Fitting an antibody to ferredoxin

How does an antibody grip a surface where acidic side chains, aromatic rings and cysteine-bearing loops lie side by side? Each polar group it covers gives up water and needs a partner in return. That is the problem posed by this site on ferredoxin, a small electron carrier. Nothing here has been measured: the structures and all effects on binding are computed.

The target: MKVTLIPERCIACGLCQTYSDLFDYHDNGIVKFYQDDQLLAKEVESQPEILEAIKNCPTRALLKD

The starting antibody Fv: VH: EVKLQESGPGLVAPSQSLSITCTVSGFSLTKYAVNWVRQPPGKGLEWLGMIRLRGTTLYNSALKSRLSISKDNSKSQVFLKMNSLQTDDTARYYCARDGHKDRPNAMDYWGQGTSVTVSS VL: DIELTQSPASLAVSLGQRATISCRASKSIELNGIKLLFWYQQKPGQPPKLLIYLASKRASGVPDRFWGSGSGTDFTLNIHPVEEEDAATYYCQHRWGYNRTFGAGTKLEIK

Numbering runs sequentially along each chain, with no antibody scheme. Antibody residues are marked VH or VL, and each trial is built on and compared with the current lead, the best design so far.

1. What does VH T56N do in CDR-H2? It is predicted to be harmful. VH Thr56 hydrogen-bonds to the backbone of target Tyr25, whereas asparagine only rests against that residue. The longer amide probably cannot reproduce the hydroxyl's geometry, so threonine stays.

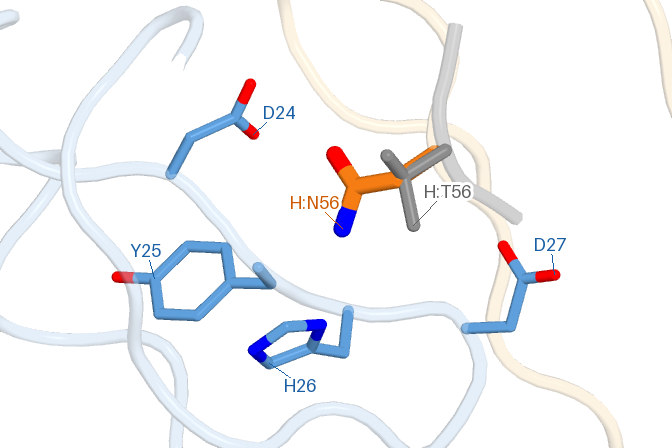
VH T56N beside target Asp24 to Asp27, with the old side chain gray, the new one orange and the target blue. Throughout, dashed lines are the polar contacts of just the one model drawn; the text follows the consensus of the predictions, so the two can differ.

2. How does VH N105H fare in CDR-H3? The prediction is harmful. Histidine adds target Cys13 to the asparagine's contact with Leu15, and VH Arg52 gains a bond to the target's Ala12 backbone. But VH Lys101 loses its backbone hydrogen bond to target Thr18, suggesting that the ring displaces the loop.

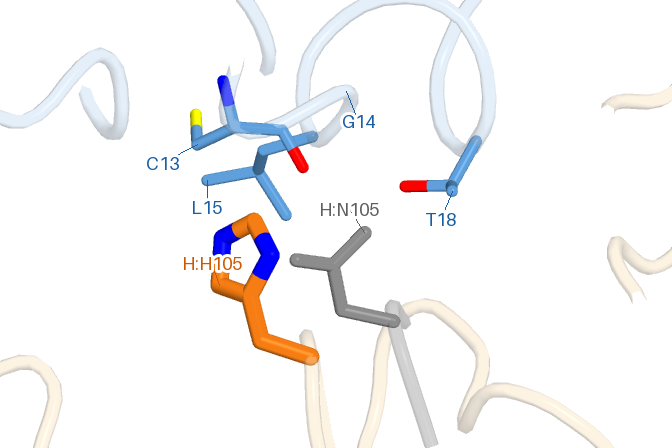
VH N105H with target Cys13, Gly14, Leu15 and Thr18.

3. What about VH G99S, in the same loop? This is predicted to be harmful too. Both residues only graze target Thr18, and VH Arg52 again gains the Ala12 bond. The contacts do not explain the decline; perhaps the loop needs glycine's backbone freedom.

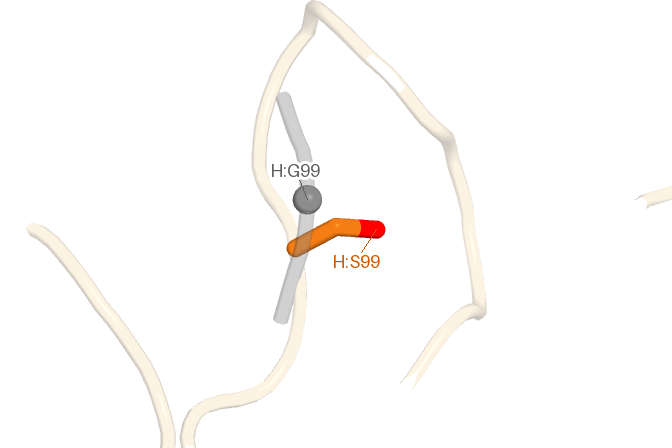
VH G99S, with no target residue near enough to draw.

4. What happens when VH R54N joins VL Y98N and R100Y? The set is predicted to be very harmful, and no reliable complex emerges. In the current lead, VH Arg54 bonds to the backbone of target Asp21 and Phe23, VL Tyr98 to that of Asn28, and VL Arg100 to that of Ala12 and Cys13. With all these anchors changed together, none can be singled out.

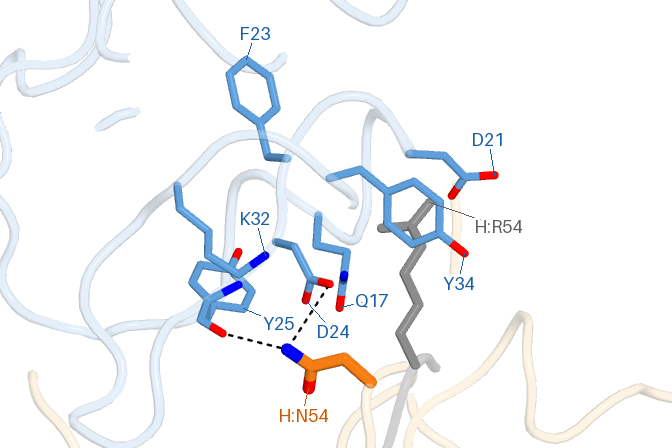
VH R54N with target residues including Asp21, Phe23, Asp24 and Tyr34.

5. What comes of VH L53V in CDR-H2? A harmful effect is predicted. Leucine lies against Gln17 on a target helix, while valine, a carbon shorter, scarcely reaches it. VL Tyr98 also leaves target Ala12. Reach seems to matter as well as hydrophobicity.

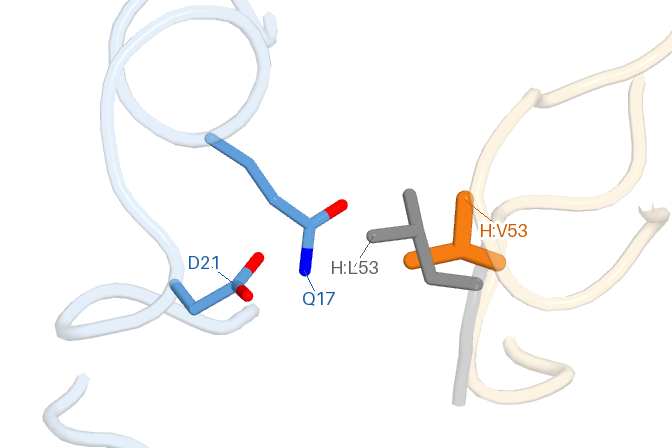
VH L53V with target Gln17 and Asp21.

6. How do VH T56L, VL I34R and VL G97I act together? They are predicted to be harmful. VL Arg34 adds a hydrogen bond to target Asn56, and VH Arg52 finds new backbone partners. However, VH Leu56 and VL Ile97 offer only packing where their predecessors bonded to the backbone of target Tyr25 and Ile11, and VH Lys101 loses its Thr18 bond. Those losses may outweigh the gains.

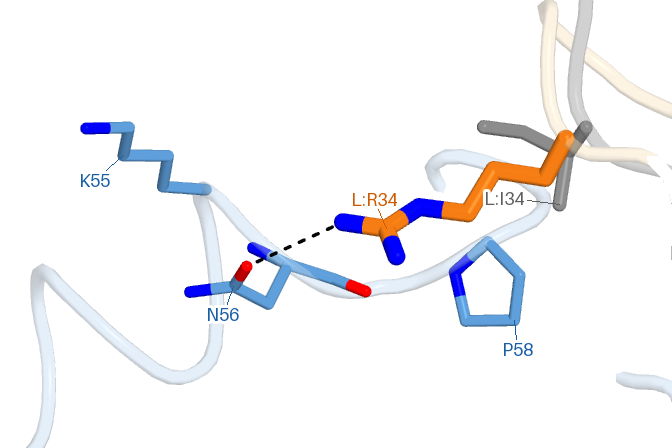
VL I34R with target Lys55, Asn56 and Pro58, the old binder laid onto the new pose.

7. And VH R54Y with VL I34L and R95I? This combination is predicted to be harmful. VH Tyr54 spreads across target Gln17, Asp21, Asp24 and Tyr34 but lacks arginine's bond to Phe23. VL Leu34 keeps target Pro58 and loses Asn56, while VL Ile95, like the arginine, makes only glancing contact. The VH Lys101 bond to Thr18 also goes. This trial alone cannot apportion the cost.

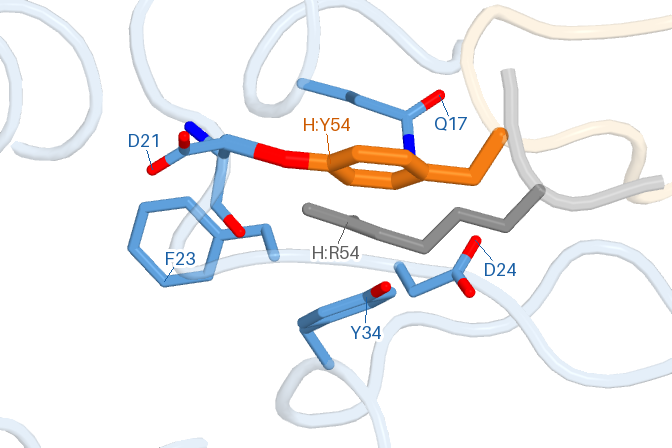
VH R54Y with target Gln17, Asp21, Phe23, Asp24 and Tyr34.

8. What does VL R100F do in CDR-L3? It is expected to be harmful. Arginine hydrogen-bonds to the backbone of target Ala12 and Cys13; phenylalanine has no side-chain donor and merely brushes them. This loop's carbonyls apparently want a polar partner.

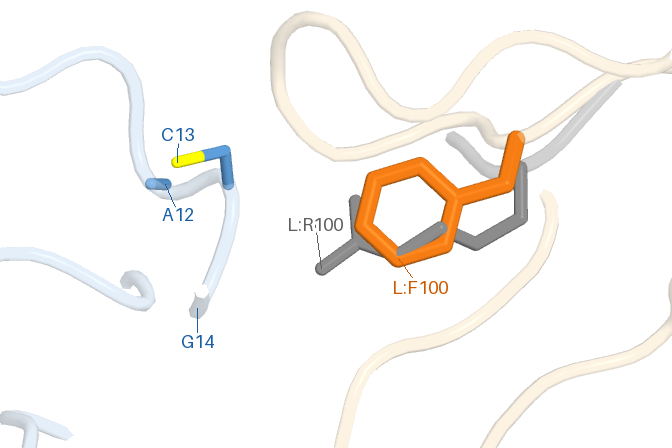
VL R100F with target Ala12, Cys13 and Gly14.

9. What about VH R54Y alone? It is predicted to be very helpful and enters the current lead. Tyrosine gives up the bond to target Phe23 but keeps the one to Asp21's backbone, and lies against Asp21, Asp24 and Tyr34. Despite the acidic neighbors, a rigid ring with a hydroxyl seems to fit better than a flexible cation. The setback in trial 7 therefore probably comes from one or both VL mutations.

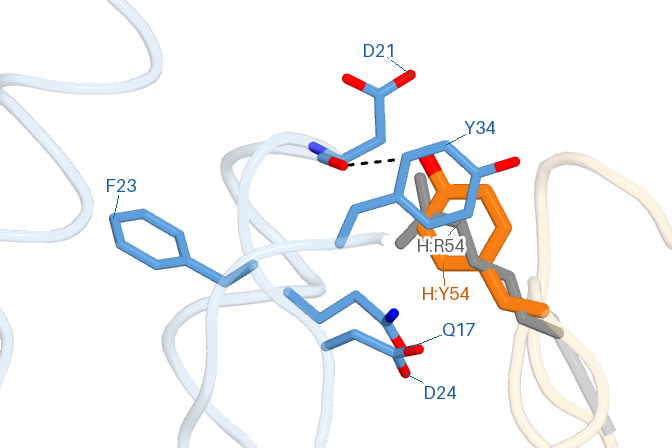
VH R54Y on its own, with target Gln17, Asp21, Phe23, Asp24 and Tyr34.

10. What follows from VH L58F and N105P plus VL G97P? The predicted effect is very harmful, with no trustworthy placement of the antibody. Previously VH Leu58 skirts target Asp27 to Gly29, VH Asn105 meets Leu15, and VL Gly97 bonds backbone to backbone with Ile11. Proline restricts the backbone and removes its NH, so it may distort either loop, though the phenylalanine could contribute too.

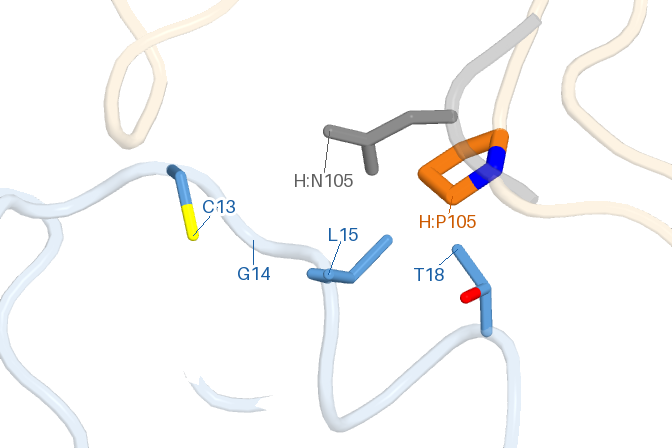
VH N105P laid onto the earlier pose, with target Cys13, Gly14, Leu15 and Thr18.

11. How does VH R52Y fare in CDR-H2? It is predicted to be helpful and is carried forward. Arginine rests only on target Tyr25, whereas tyrosine also covers Gly14 and Gln17. Nearby, VH Leu53 gains a backbone hydrogen bond to Gln17, VH Thr56 closes on Tyr25, and VH Leu58 on Gly29. The ring appears to seat the whole loop more snugly.

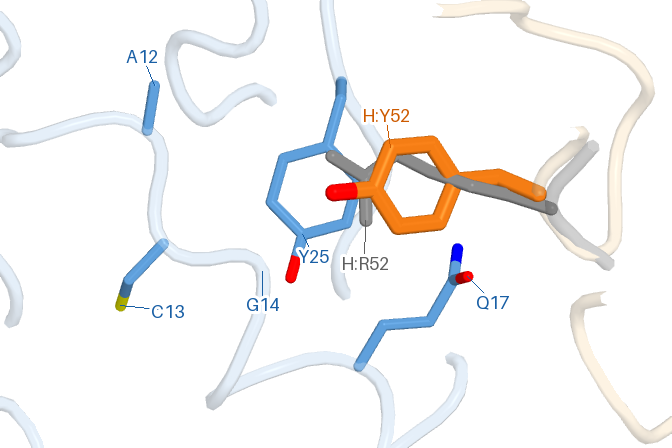
VH R52Y with target Ala12, Cys13, Gly14, Gln17 and Tyr25.

12. What do VH H100G and N105G do alongside VL G97S? Together they are predicted to be helpful, and all three join the current lead. VH position 100 still only grazes target Thr18. VH Gly105 surrenders the asparagine's Leu15 contact and the Cys13 backbone bond it has in the lead, while VL Ser97 and VH Lys101 lack the earlier bonds to target Ile11 and Thr18. Yet VL Arg95 now lies against Cys13 and bonds to its backbone. Trimming CDR-H3 may make room for it, but no single mutation can claim the credit.

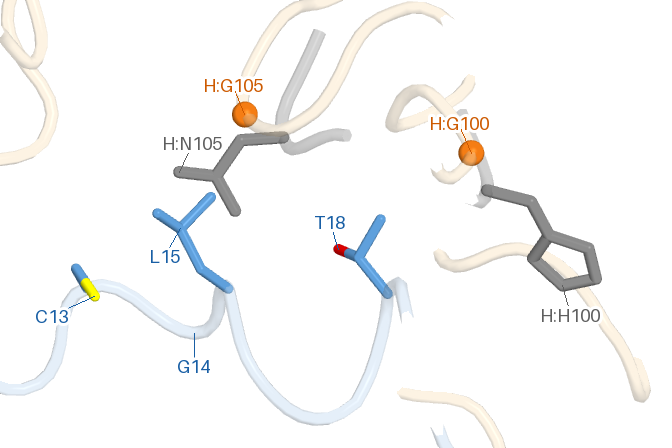
VH N105G and H100G with target Cys13, Gly14, Leu15 and Thr18.

13. Where do VH T56H, VL I34V and VL R95L take us? To a result predicted to be very harmful, with the antibody shifted. VH His56 bonds to target Asp24 instead of Tyr25's backbone, VL Val34 moves from Asn56 and Pro58 to Thr59, and VL Leu95 meets Ile11 without bonding to Cys13. VH Leu53 and Tyr54 lose their hydrogen bonds as well, so the damage seems to spread beyond the mutated sites.

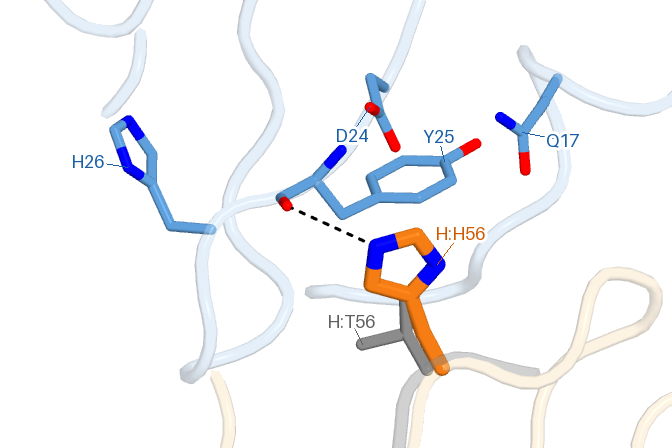
VH T56H with target Gln17, Asp24, Tyr25 and His26, the old binder laid onto the new pose.

14. What of VH Y52K? It is predicted to be very harmful, leaving no dependable pose. A slender, charged lysine presumably cannot cover target Gly14, Gln17 and Tyr25 as the ring does. Even the original arginine offers a flat end for packing.

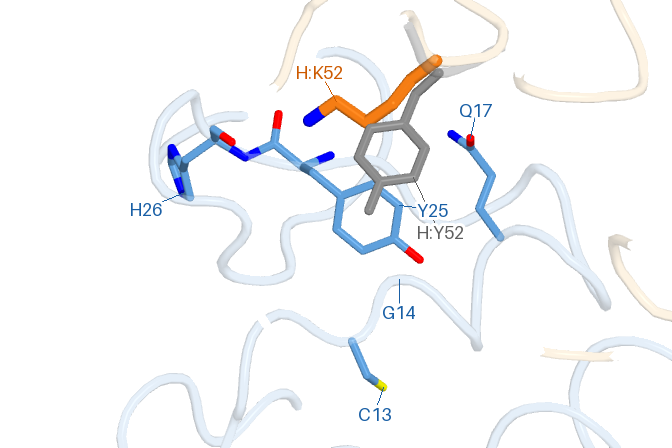
VH Y52K laid onto the earlier pose, with target Cys13, Gly14, Gln17, Tyr25 and His26.

15. What does VH L58S change? It is predicted to be harmless, with no real gain, and is not kept. Serine loses leucine's contact with target Gly29, while VH Thr56 gains a bond to Asp24 and VL Tyr98 one to Asp27's backbone. These may offset the loss.

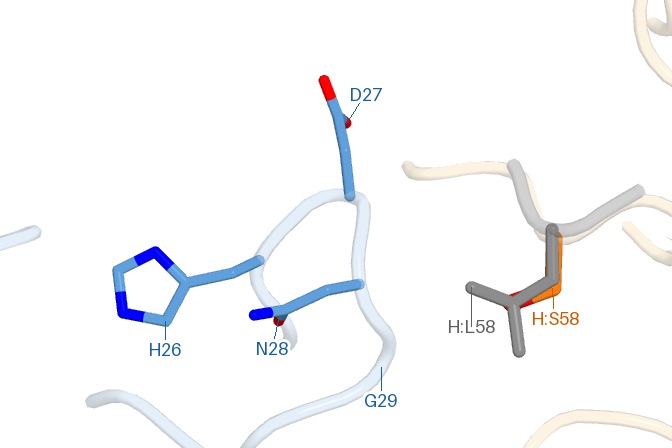
VH L58S with target His26, Asp27, Asn28 and Gly29.

16. And VH G100M in CDR-H3? The model predicts it to be harmful. Methionine presses on target Thr18, which glycine scarcely meets, and VH Lys101 regains its backbone bond there. The added contacts cannot explain the outcome; bulk or lost flexibility may be costly.

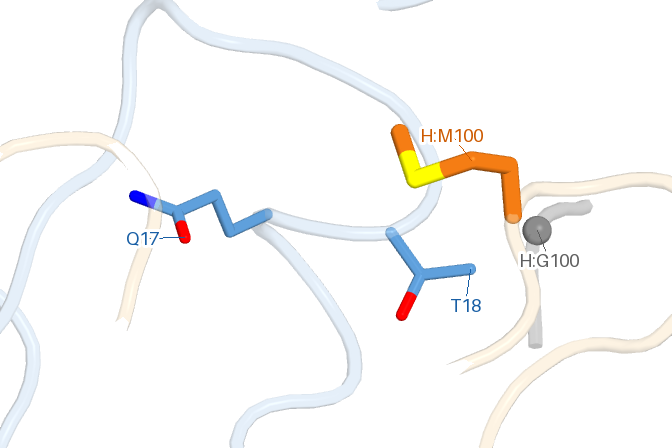
VH G100M with target Gln17 and Thr18.

The best design comes from trial 12 and is predicted to be far better than the start. It carries VH R52Y, R54Y, H100G and N105G, with VL G97S: VH: EVKLQESGPGLVAPSQSLSITCTVSGFSLTKYAVNWVRQPPGKGLEWLGMIYLYGTTLYNSALKSRLSISKDNSKSQVFLKMNSLQTDDTARYYCARDGGKDRPGAMDYWGQGTSVTVSS VL: DIELTQSPASLAVSLGQRATISCRASKSIELNGIKLLFWYQQKPGQPPKLLIYLASKRASGVPDRFWGSGSGTDFTLNIHPVEEEDAATYYCQHRWSYNRTFGAGTKLEIK

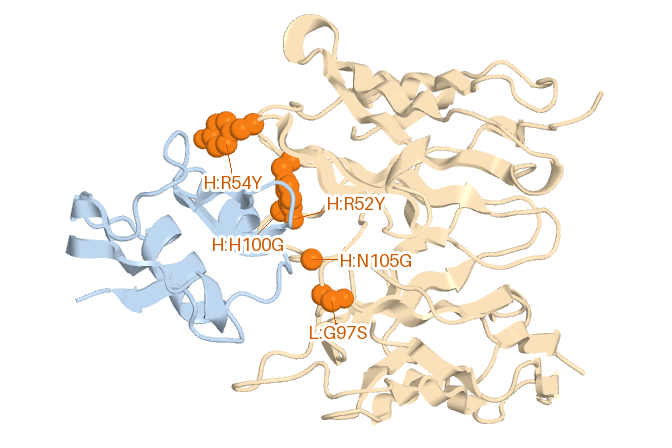
The final complex, target pale blue and antibody pale orange, with side chains that differ from the start as orange spheres.

So what does this target want? In CDR-H2, the predictions favor tyrosine at VH 52, over target Gly14, Gln17 and Tyr25, and at VH 54, against Asp21, Asp24 and Tyr34. They also favor leucine's reach at VH 53 and threonine's hydroxyl at VH 56, while VH 58 tolerates serine.

Target Ala12 and Cys13 appear to want backbone hydrogen bonds, supplied by VL Arg100 and Arg95. The modelled interface also rests on VL Leu31, Ile34 and Trp96 around target Pro58, VL Asn32 bonding to Pro58 and Arg60, and VH Lys101 and Pro104 against Tyr19, though none of these is tested singly.

The predictions lean toward glycine at VH 99, 100 and 105. They argue against bulk there, lysine at VH 52, and trading a backbone hydrogen bond for hydrophobic contact alone. More contacts do not by themselves make a better predicted binder.